# Mutating a minibinder against a DUF3310 domain-containing protein

The target is a DUF3310 domain-containing protein from Coriobacteriales.

Target sequence: MDQSVDKEIHEPSRVSHPIHYAGDGKVECMDALRSMMAPIKDNLSGTVAYWWGCAFKYLWRWYLKNGLEDLLKARQCLDYLIEDYTSKADHESRG

Starting binder: SAERTARFLRELVDIALAMIEDNIALLRSPELSLEGYRRITAKYIGKMREAPRRYARELAEAQ

Predicted structure:
């Protein structure tokens, strides 16, 4: 019943194929990250952007790379991001 | 603006945390497959892409 999927391969104008979208290509991962962060890029600290990028990379690649280990690393990156952002908010509230 | 950015960032983090949970559940299920991975990835990447576009529209309309 899945043979109908093969007939949809005739749309090559879509450079981002499902396989590449599903973490197959490093370039597509970077493009997705840039597109996603562009509206707020000037409003984020470099450290927050760094941890988000790391988490996104692990989430993008886990199935093809390290499985659970990558998912746990993504979680740790998000924990670091939250800690860094919360720590800055605490310093700003000291006045 | 700074508060909007913080709220937006929190939304992205929450989406990513949910994505991690669903991927772990997939990894530990008999449904682990390339199609399952693609489905979850597309679901959450879609949310992560939509949120910044909504945020940008809200900024433009608030001014």
């Amino acid at each position: 019943m899945d043979q109908s999927v093969d007939k949809e391969i005739h749309e090559p104008s879509r450079v981002s194929h499902p396989i590449h979208y599903a973490g197959d290509g490093k370039v597509e991962c970077m493009d997705a990250l840039r597109s996603m962060m562009a509206p707020i890029k000037d409003n984020l600290s470099g450290t927050v952007a760094y941890w988000w990028g790391c988490a996104f990379k692990y989430l993008w690649r886990w199935y093809l790379k390290n499985g659970l280990e990558d998912l746990l690393k993504a979680r740790q990156c998000l924990d670091y991001l939250i800690e860094d952002y919360t720590s800055k908010a605490d310093h700003e509230s000291r006045g | 603006s700074a508060e909007r950015t913080a709220r937006f960032l929190r939304e992205l983090v929450d989406i990513a945390l949910a994505m991690i949970e669903d991927n772990i559940a997939l990894l530990r299920s008999p449904e682990l497959s390339l199609e399952g991975y693609r489905r979850i990835t597309a679901k959450y990447i879609g949310k992560m892409r939509e949120a910044p576009r909504r945020y940008a529209r809200e900024l433009a309309e608030a001014q």

All structures and effects described here are computed predictions, and none has been measured in the lab.

## Mutant 1: R49P+Y55E

On the binder's second helix, R49 grazes target S35 and M36, while Y55 rests against target I40. There is reason to expect that R49P+Y55E makes binding weaker. P49 has no steady contact, and E55 gives up I40 for a faint touch on S35. Either a proline inside a helix or the lost aromatic ring could be responsible.

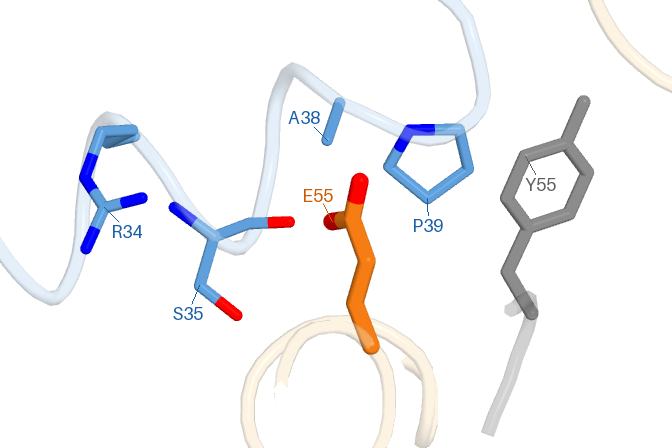
Y55E with the old binder overlaid on the new pose, showing the old side chain in gray, the new one in orange, and target R34, S35, A38 and P39 in blue. The close-ups each come from a single predicted structure, whose polar contacts are dashed; a bond that most other predictions lack is treated as absent in the text.

## Mutant 2: L12K

L12, on the binder's first helix, lies against target W52. L12K is expected to weaken binding. The lysine still reaches W52 and adds target M36, but both are nonpolar, so the likely cost is placing a charge in greasy surroundings.

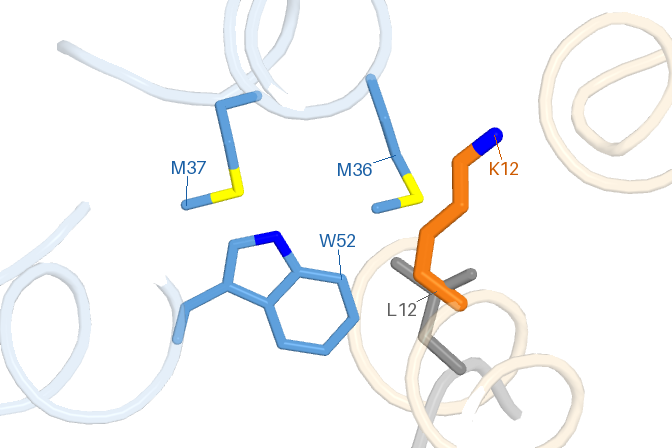
L12K beside target M36, M37 and W52.

## Mutant 3: Y37L+R38L

On the second helix, binder Y37 contacts target A22, W62 and Y63 and hydrogen bonds to the backbone of target W60. Its neighbor R38 touches target I19. The prediction for Y37L+R38L: a large setback.

L37 keeps only W62, L38 has no steady partner, and binder L34 loses its backbone hydrogen bond to Y63. Leucine can replace neither tyrosine's broad ring nor its hydroxyl, which probably matters, although R38L may share the blame.

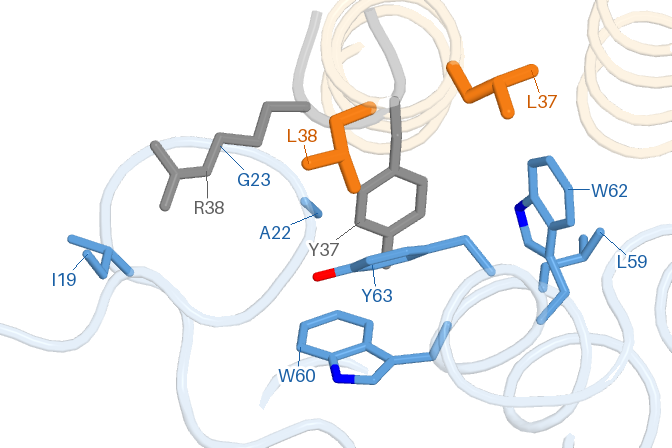
Y37L+R38L among target I19, A22, W60, W62 and Y63.

## Mutant 4: L12N

Binder L12, the leucine against target W52, now becomes asparagine. There is reason to expect weaker binding from L12N. N12 touches target M36 and W52, while binder Y55 loses target I40. Since asparagine is uncharged, the trouble at position 12 seems to extend to polar groups generally.

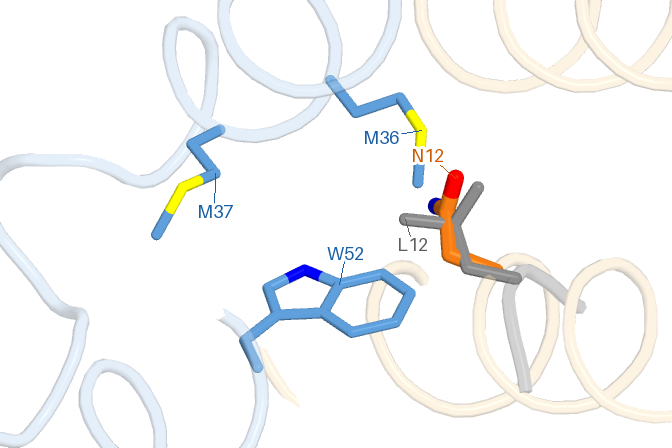
L12N with target M36, M37 and W52.

## Mutant 5: N23S

N23, on the binder's first helix, sits against target W62 and L71. N23S is expected to improve binding, and it is carried forward into the best design so far.

Serine keeps both partners. Elsewhere, binder T41 meets target A22 and binder R53 hydrogen bonds to target S35, while binder M48 loses target M36. A smaller side chain may fit more comfortably beside the bulky W62 and L71, letting the helices settle differently.

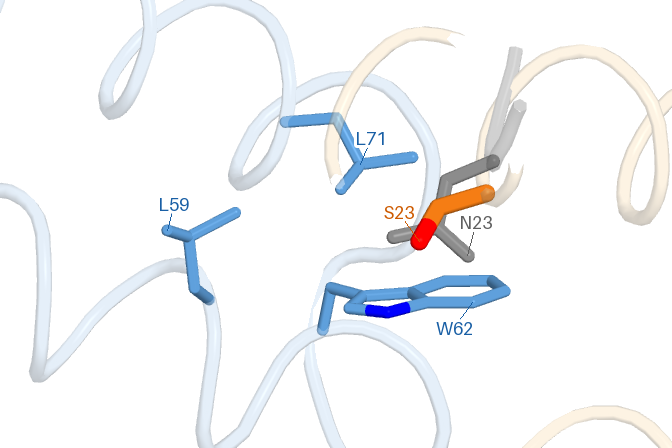
N23S next to target L59, W62 and L71.

## Mutant 6: S23E+S33A

Binder S23 contacts target W62 and L71, and S33, in the loop between the helices, brushes target Y63. The predicted result of S23E+S33A: a large setback.

E23 keeps its partners and adds a hydrogen bond to W62, and A33 settles against Y63. However, binder I24 loses L71 and binder L32 loses Y63. A long, charged residue may crowd a spot that suits serine, though the two mutations cannot be separated.

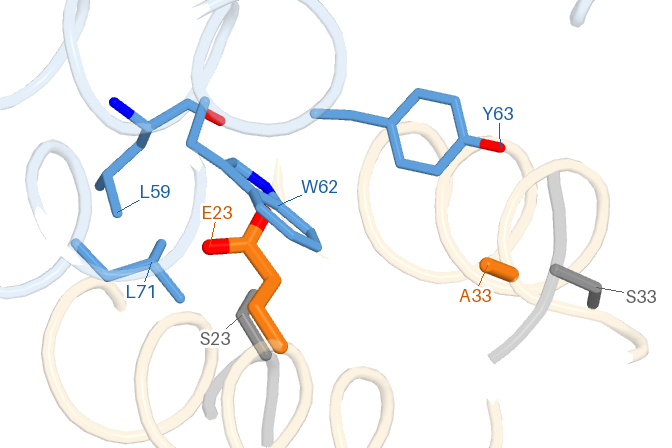
S23E+S33A with target L59, W62, Y63 and L71.

## Mutant 7: L26V+Y37R

Binder L26 skims target W62, while Y37 engages target A22, W62, Y63 and the W60 backbone. There is reason to expect that L26V+Y37R makes binding weaker. V26 has no lasting contact. R37 still lies along W62 and Y63 but loses A22 and the hydrogen bond, suggesting that a flexible, charged chain is a poor stand-in for tyrosine.

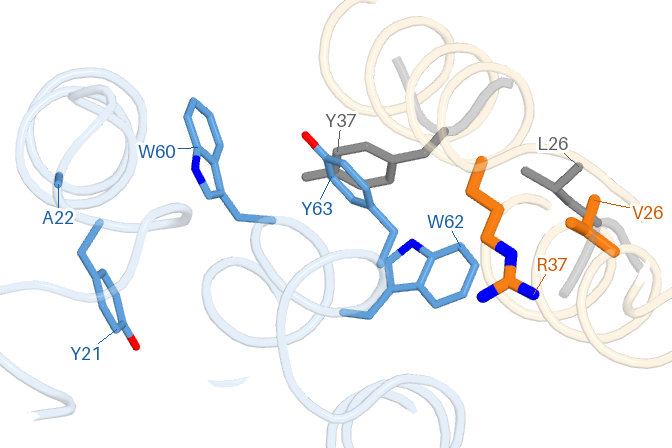
L26V+Y37R near target A22, W60, W62 and Y63.

## Mutant 8: V13W+E35W

On the binder's first helix, V13 touches target I82. E35, on the second, has no steady target contact. V13W+E35W is expected to weaken binding greatly.

W13 keeps I82 and both contacts target L78 and hydrogen bonds to its backbone, while W35 finds no partner. Binder L9 loses target V48, and binder M48 loses target W52. The bulky ring at 13 may gain its local contacts by disturbing the surrounding fit.

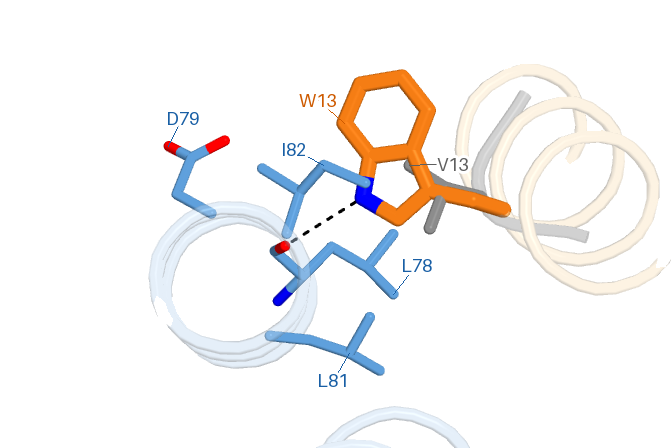
V13W beside target L78, D79, L81 and I82.

## Mutant 9: L34A+I45V

On the second helix, binder L34 meets target Y63 through packing and a backbone hydrogen bond, and I45 lies against target F56 and W60. In summary, L34A+I45V is predicted to be neutral, and it is not carried forward. Both smaller residues keep those interactions. A backbone hydrogen bond needs no particular side chain, and valine retains isoleucine's branched, nonpolar character, which may explain the tolerance.

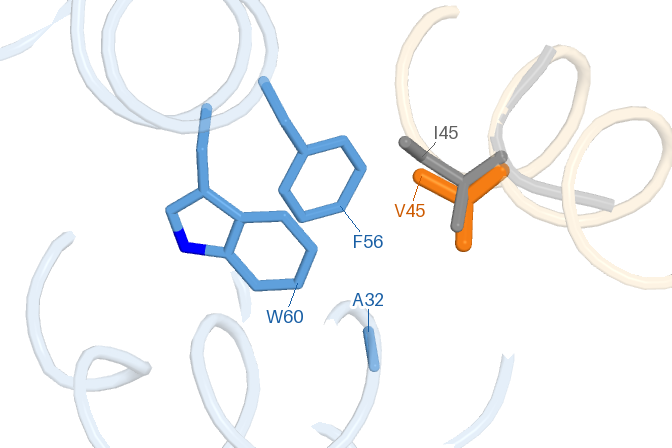
I45V with target A32, F56 and W60.

## Mutant 10: I24E+R28K

Late in the first helix, binder I24 contacts target L68 and L71, and R28 just reaches L68. There is reason to expect that I24E+R28K makes binding neither stronger nor weaker, and the pair is not kept. E24 only grazes the two leucines, and K28 has no steady contact. New contacts from binder L26 to target W62 and binder R53 to target P39 may compensate.

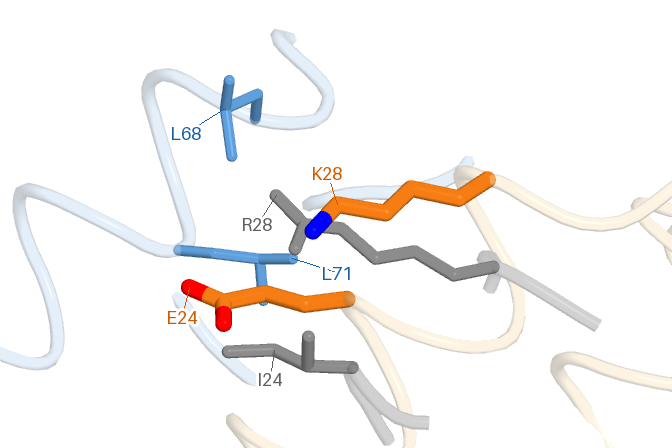
I24E+R28K opposite target L68 and L71.

## Mutant 11: L12S

In the best design so far, binder L12 touches both target M36 and W52. L12S is expected to weaken binding sharply. Serine keeps only W52. Being both short and polar, it probably leaves this hydrophobic patch poorly covered.

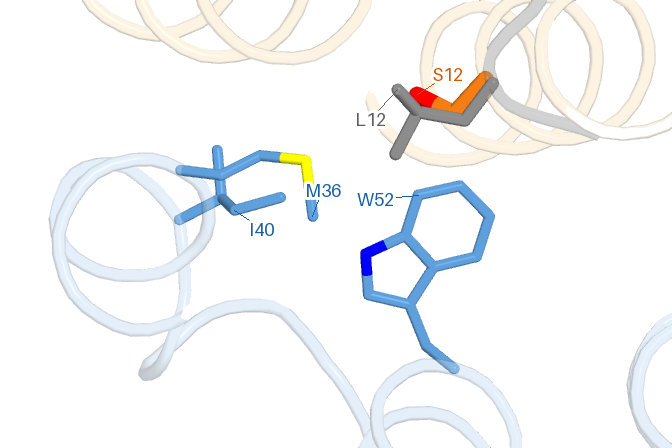
L12S near target M36, I40 and W52.

## Mutant 12: Y55N

Binder Y55 leans on target I40 and here changes alone. The prediction for Y55N: a large setback. N55 loses I40 and only brushes target P39, and the hydrogen bond from binder R53 to target S35 disappears. The likely lesson is that a small amide cannot supply the reach and nonpolar surface of the ring.

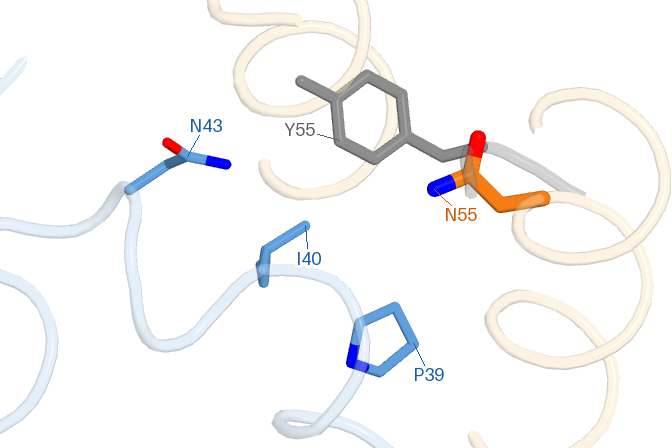
Y55N beside target P39, I40 and N43.

## Mutant 13: M19W+Y55T

Binder M19, on the first helix, contacts target L59, and Y55 covers target I40. There is reason to expect that M19W+Y55T weakens binding. W19 keeps L59 and adds target F56, but T55 has no steady contact, and binder P52 loses target M36. Removing the tyrosine is a plausible cause, given Y55N, while the effect of M19W alone is unknown.

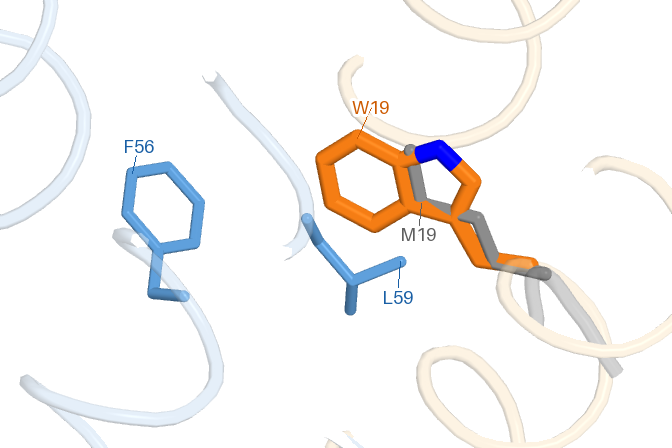
M19W with target F56 and L59.

## Mutant 14: L27T+Y37F

Binder L27 lies against target W62 and L68. Y37 contacts target A22, W62 and Y63 and hydrogen bonds to the W60 backbone. L27T+Y37F is expected to weaken binding.

T27 loses L68. F37 nestles among W60, W62 and Y63 but loses A22 and has no hydroxyl for the hydrogen bond. The ring alone may be insufficient, although the reduced packing at 27 could also account for the result.

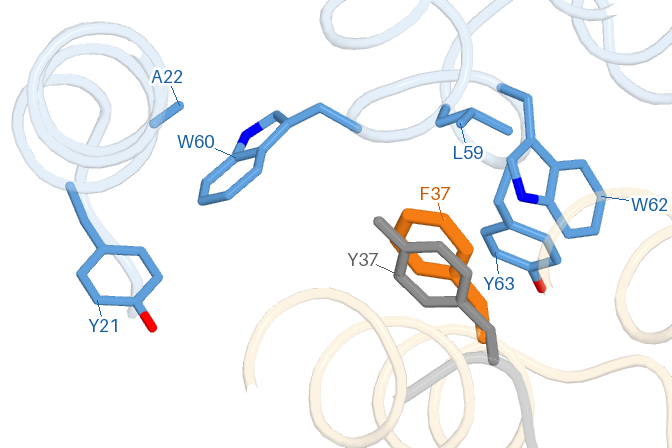
Y37F among target A22, W60, W62 and Y63.

## Mutant 15: A6L+R49N

Early in the first helix, binder A6 touches target Y85 and makes a backbone hydrogen bond to it. Binder R49 lightly contacts target S35 and M36. The predicted result of A6L+R49N: a neutral change, so the best design so far stands. L6 stays against Y85 without the hydrogen bond, while N49 sits more firmly against M36. A loss and a gain may cancel, or both may be unimportant.

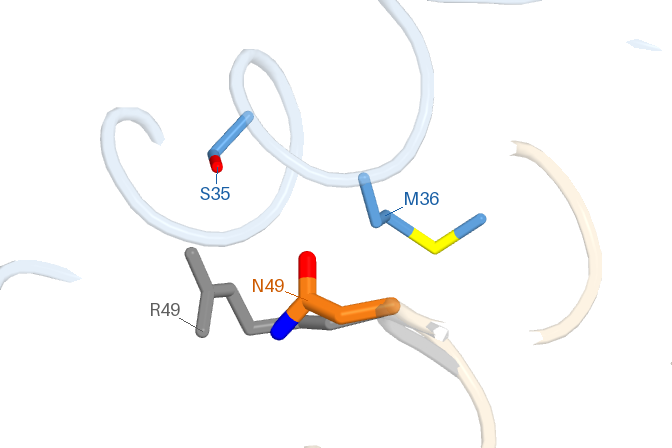
R49N beside target S35 and M36.

## Mutant 16: L9F

Binder L9, on the first helix, fits among target L44, V48 and Y85. There is reason to expect that L9F makes binding weaker. Phenylalanine keeps the same partners, so the local contacts do not explain the result. The distant hydrogen bond from binder R53 to target S35 is lost, perhaps because the larger ring shifts the binder.

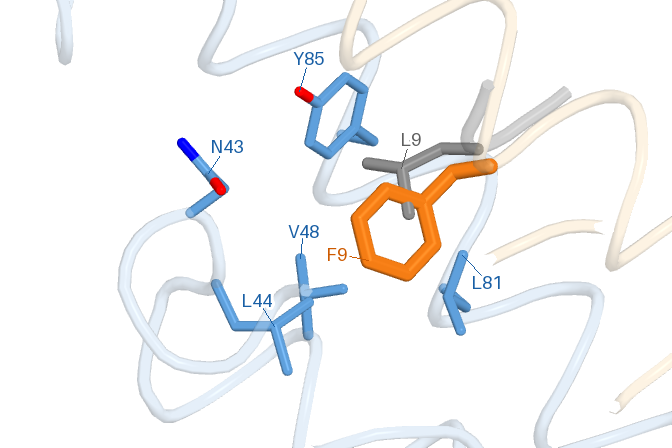
L9F surrounded by target L44, V48, L81 and Y85.

## Mutant 17: F8K+L34Q

Binder F8 rests on target I40, and L34 contacts target Y63 with a backbone hydrogen bond as well. F8K+L34Q is expected to weaken binding greatly.

Both new residues retain those interactions, but binder L9 loses target L44 and binder L12 loses target M36. Position 34 appears to tolerate alanine, so a charge beside the nonpolar I40 is the likelier culprit, though glutamine may contribute.

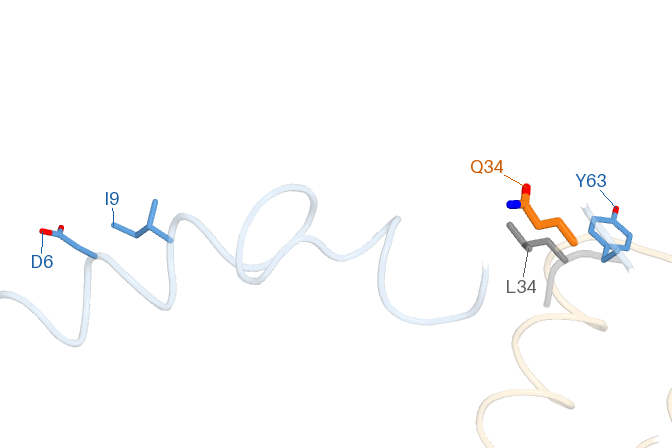
L34Q with target D6, I9 and Y63.

## Mutant 18: L12M+R49N

Binder L12 contacts target M36 and W52, and R49 only skims target S35 and M36. The prediction for L12M+R49N: an improvement, and both mutations are kept.

M12 holds W52 but not M36. N49 hydrogen bonds to S35 and lies against M36, while binder M48 regains M36 and binder L26 meets target W62. Methionine preserves the nonpolar character of position 12, and the short asparagine seems well placed for S35. Neither gets sole credit, since R49N is also part of a neutral pair and L12M never appears alone.

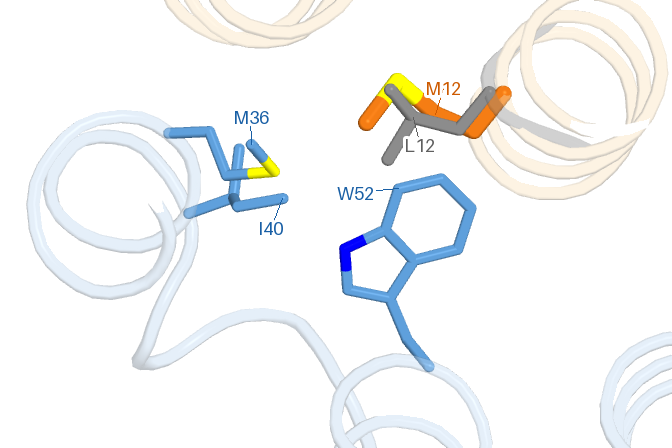
L12M beside target M36, I40 and W52.

## The final design

The best design overall carries L12M+N23S+R49N. It is predicted to bind better than the starting binder, and its interface is modelled with confidence.

Final sequence: SAERTARFLREMVDIALAMIEDSIALLRSPELSLEGYRRITAKYIGKMNEAPRRYARELAEAQ

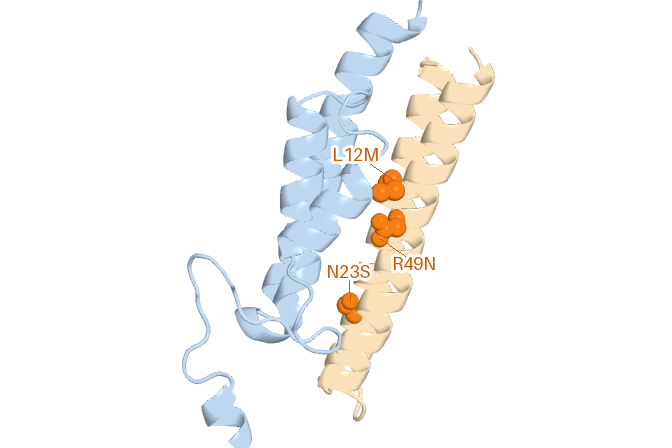
The final complex, with the target in pale blue, the binder in pale orange, and the side chains of L12M+N23S+R49N as orange spheres.

## What this target wants from a binder

The predictions favor a largely hydrophobic face across two helices. On the binder's first helix, F8 covers target I40, L9 fits against target L44, V48 and Y85, position 12 meets target W52, and V13 touches target I82. Position 12 does best with leucine or methionine, and poorly with lysine, asparagine or serine. Extra bulk is no sure gain: phenylalanine at 9 is disfavored, and tryptophan at 13 is suspect.

Around target W62 and Y63, the predictions favor a small serine at binder position 23 and a tyrosine at 37, whose ring provides packing while it hydrogen bonds to the target's W60 backbone. Every replacement of Y37 fares worse, although each comes with a second mutation.

Further along the second helix, the favored design has nonpolar I45 and M48 against target F56, a short hydrogen-bonding residue at 49 facing target S35, and Y55 against target I40. Binder positions 24, 28, 34 and 45 appear to allow some change. The main things to avoid are polar or charged groups in the central hydrophobic contacts, the loss of either interface tyrosine, and probably proline within a helix. An added contact or hydrogen bond is not enough to predict stronger binding when the surrounding fit suffers.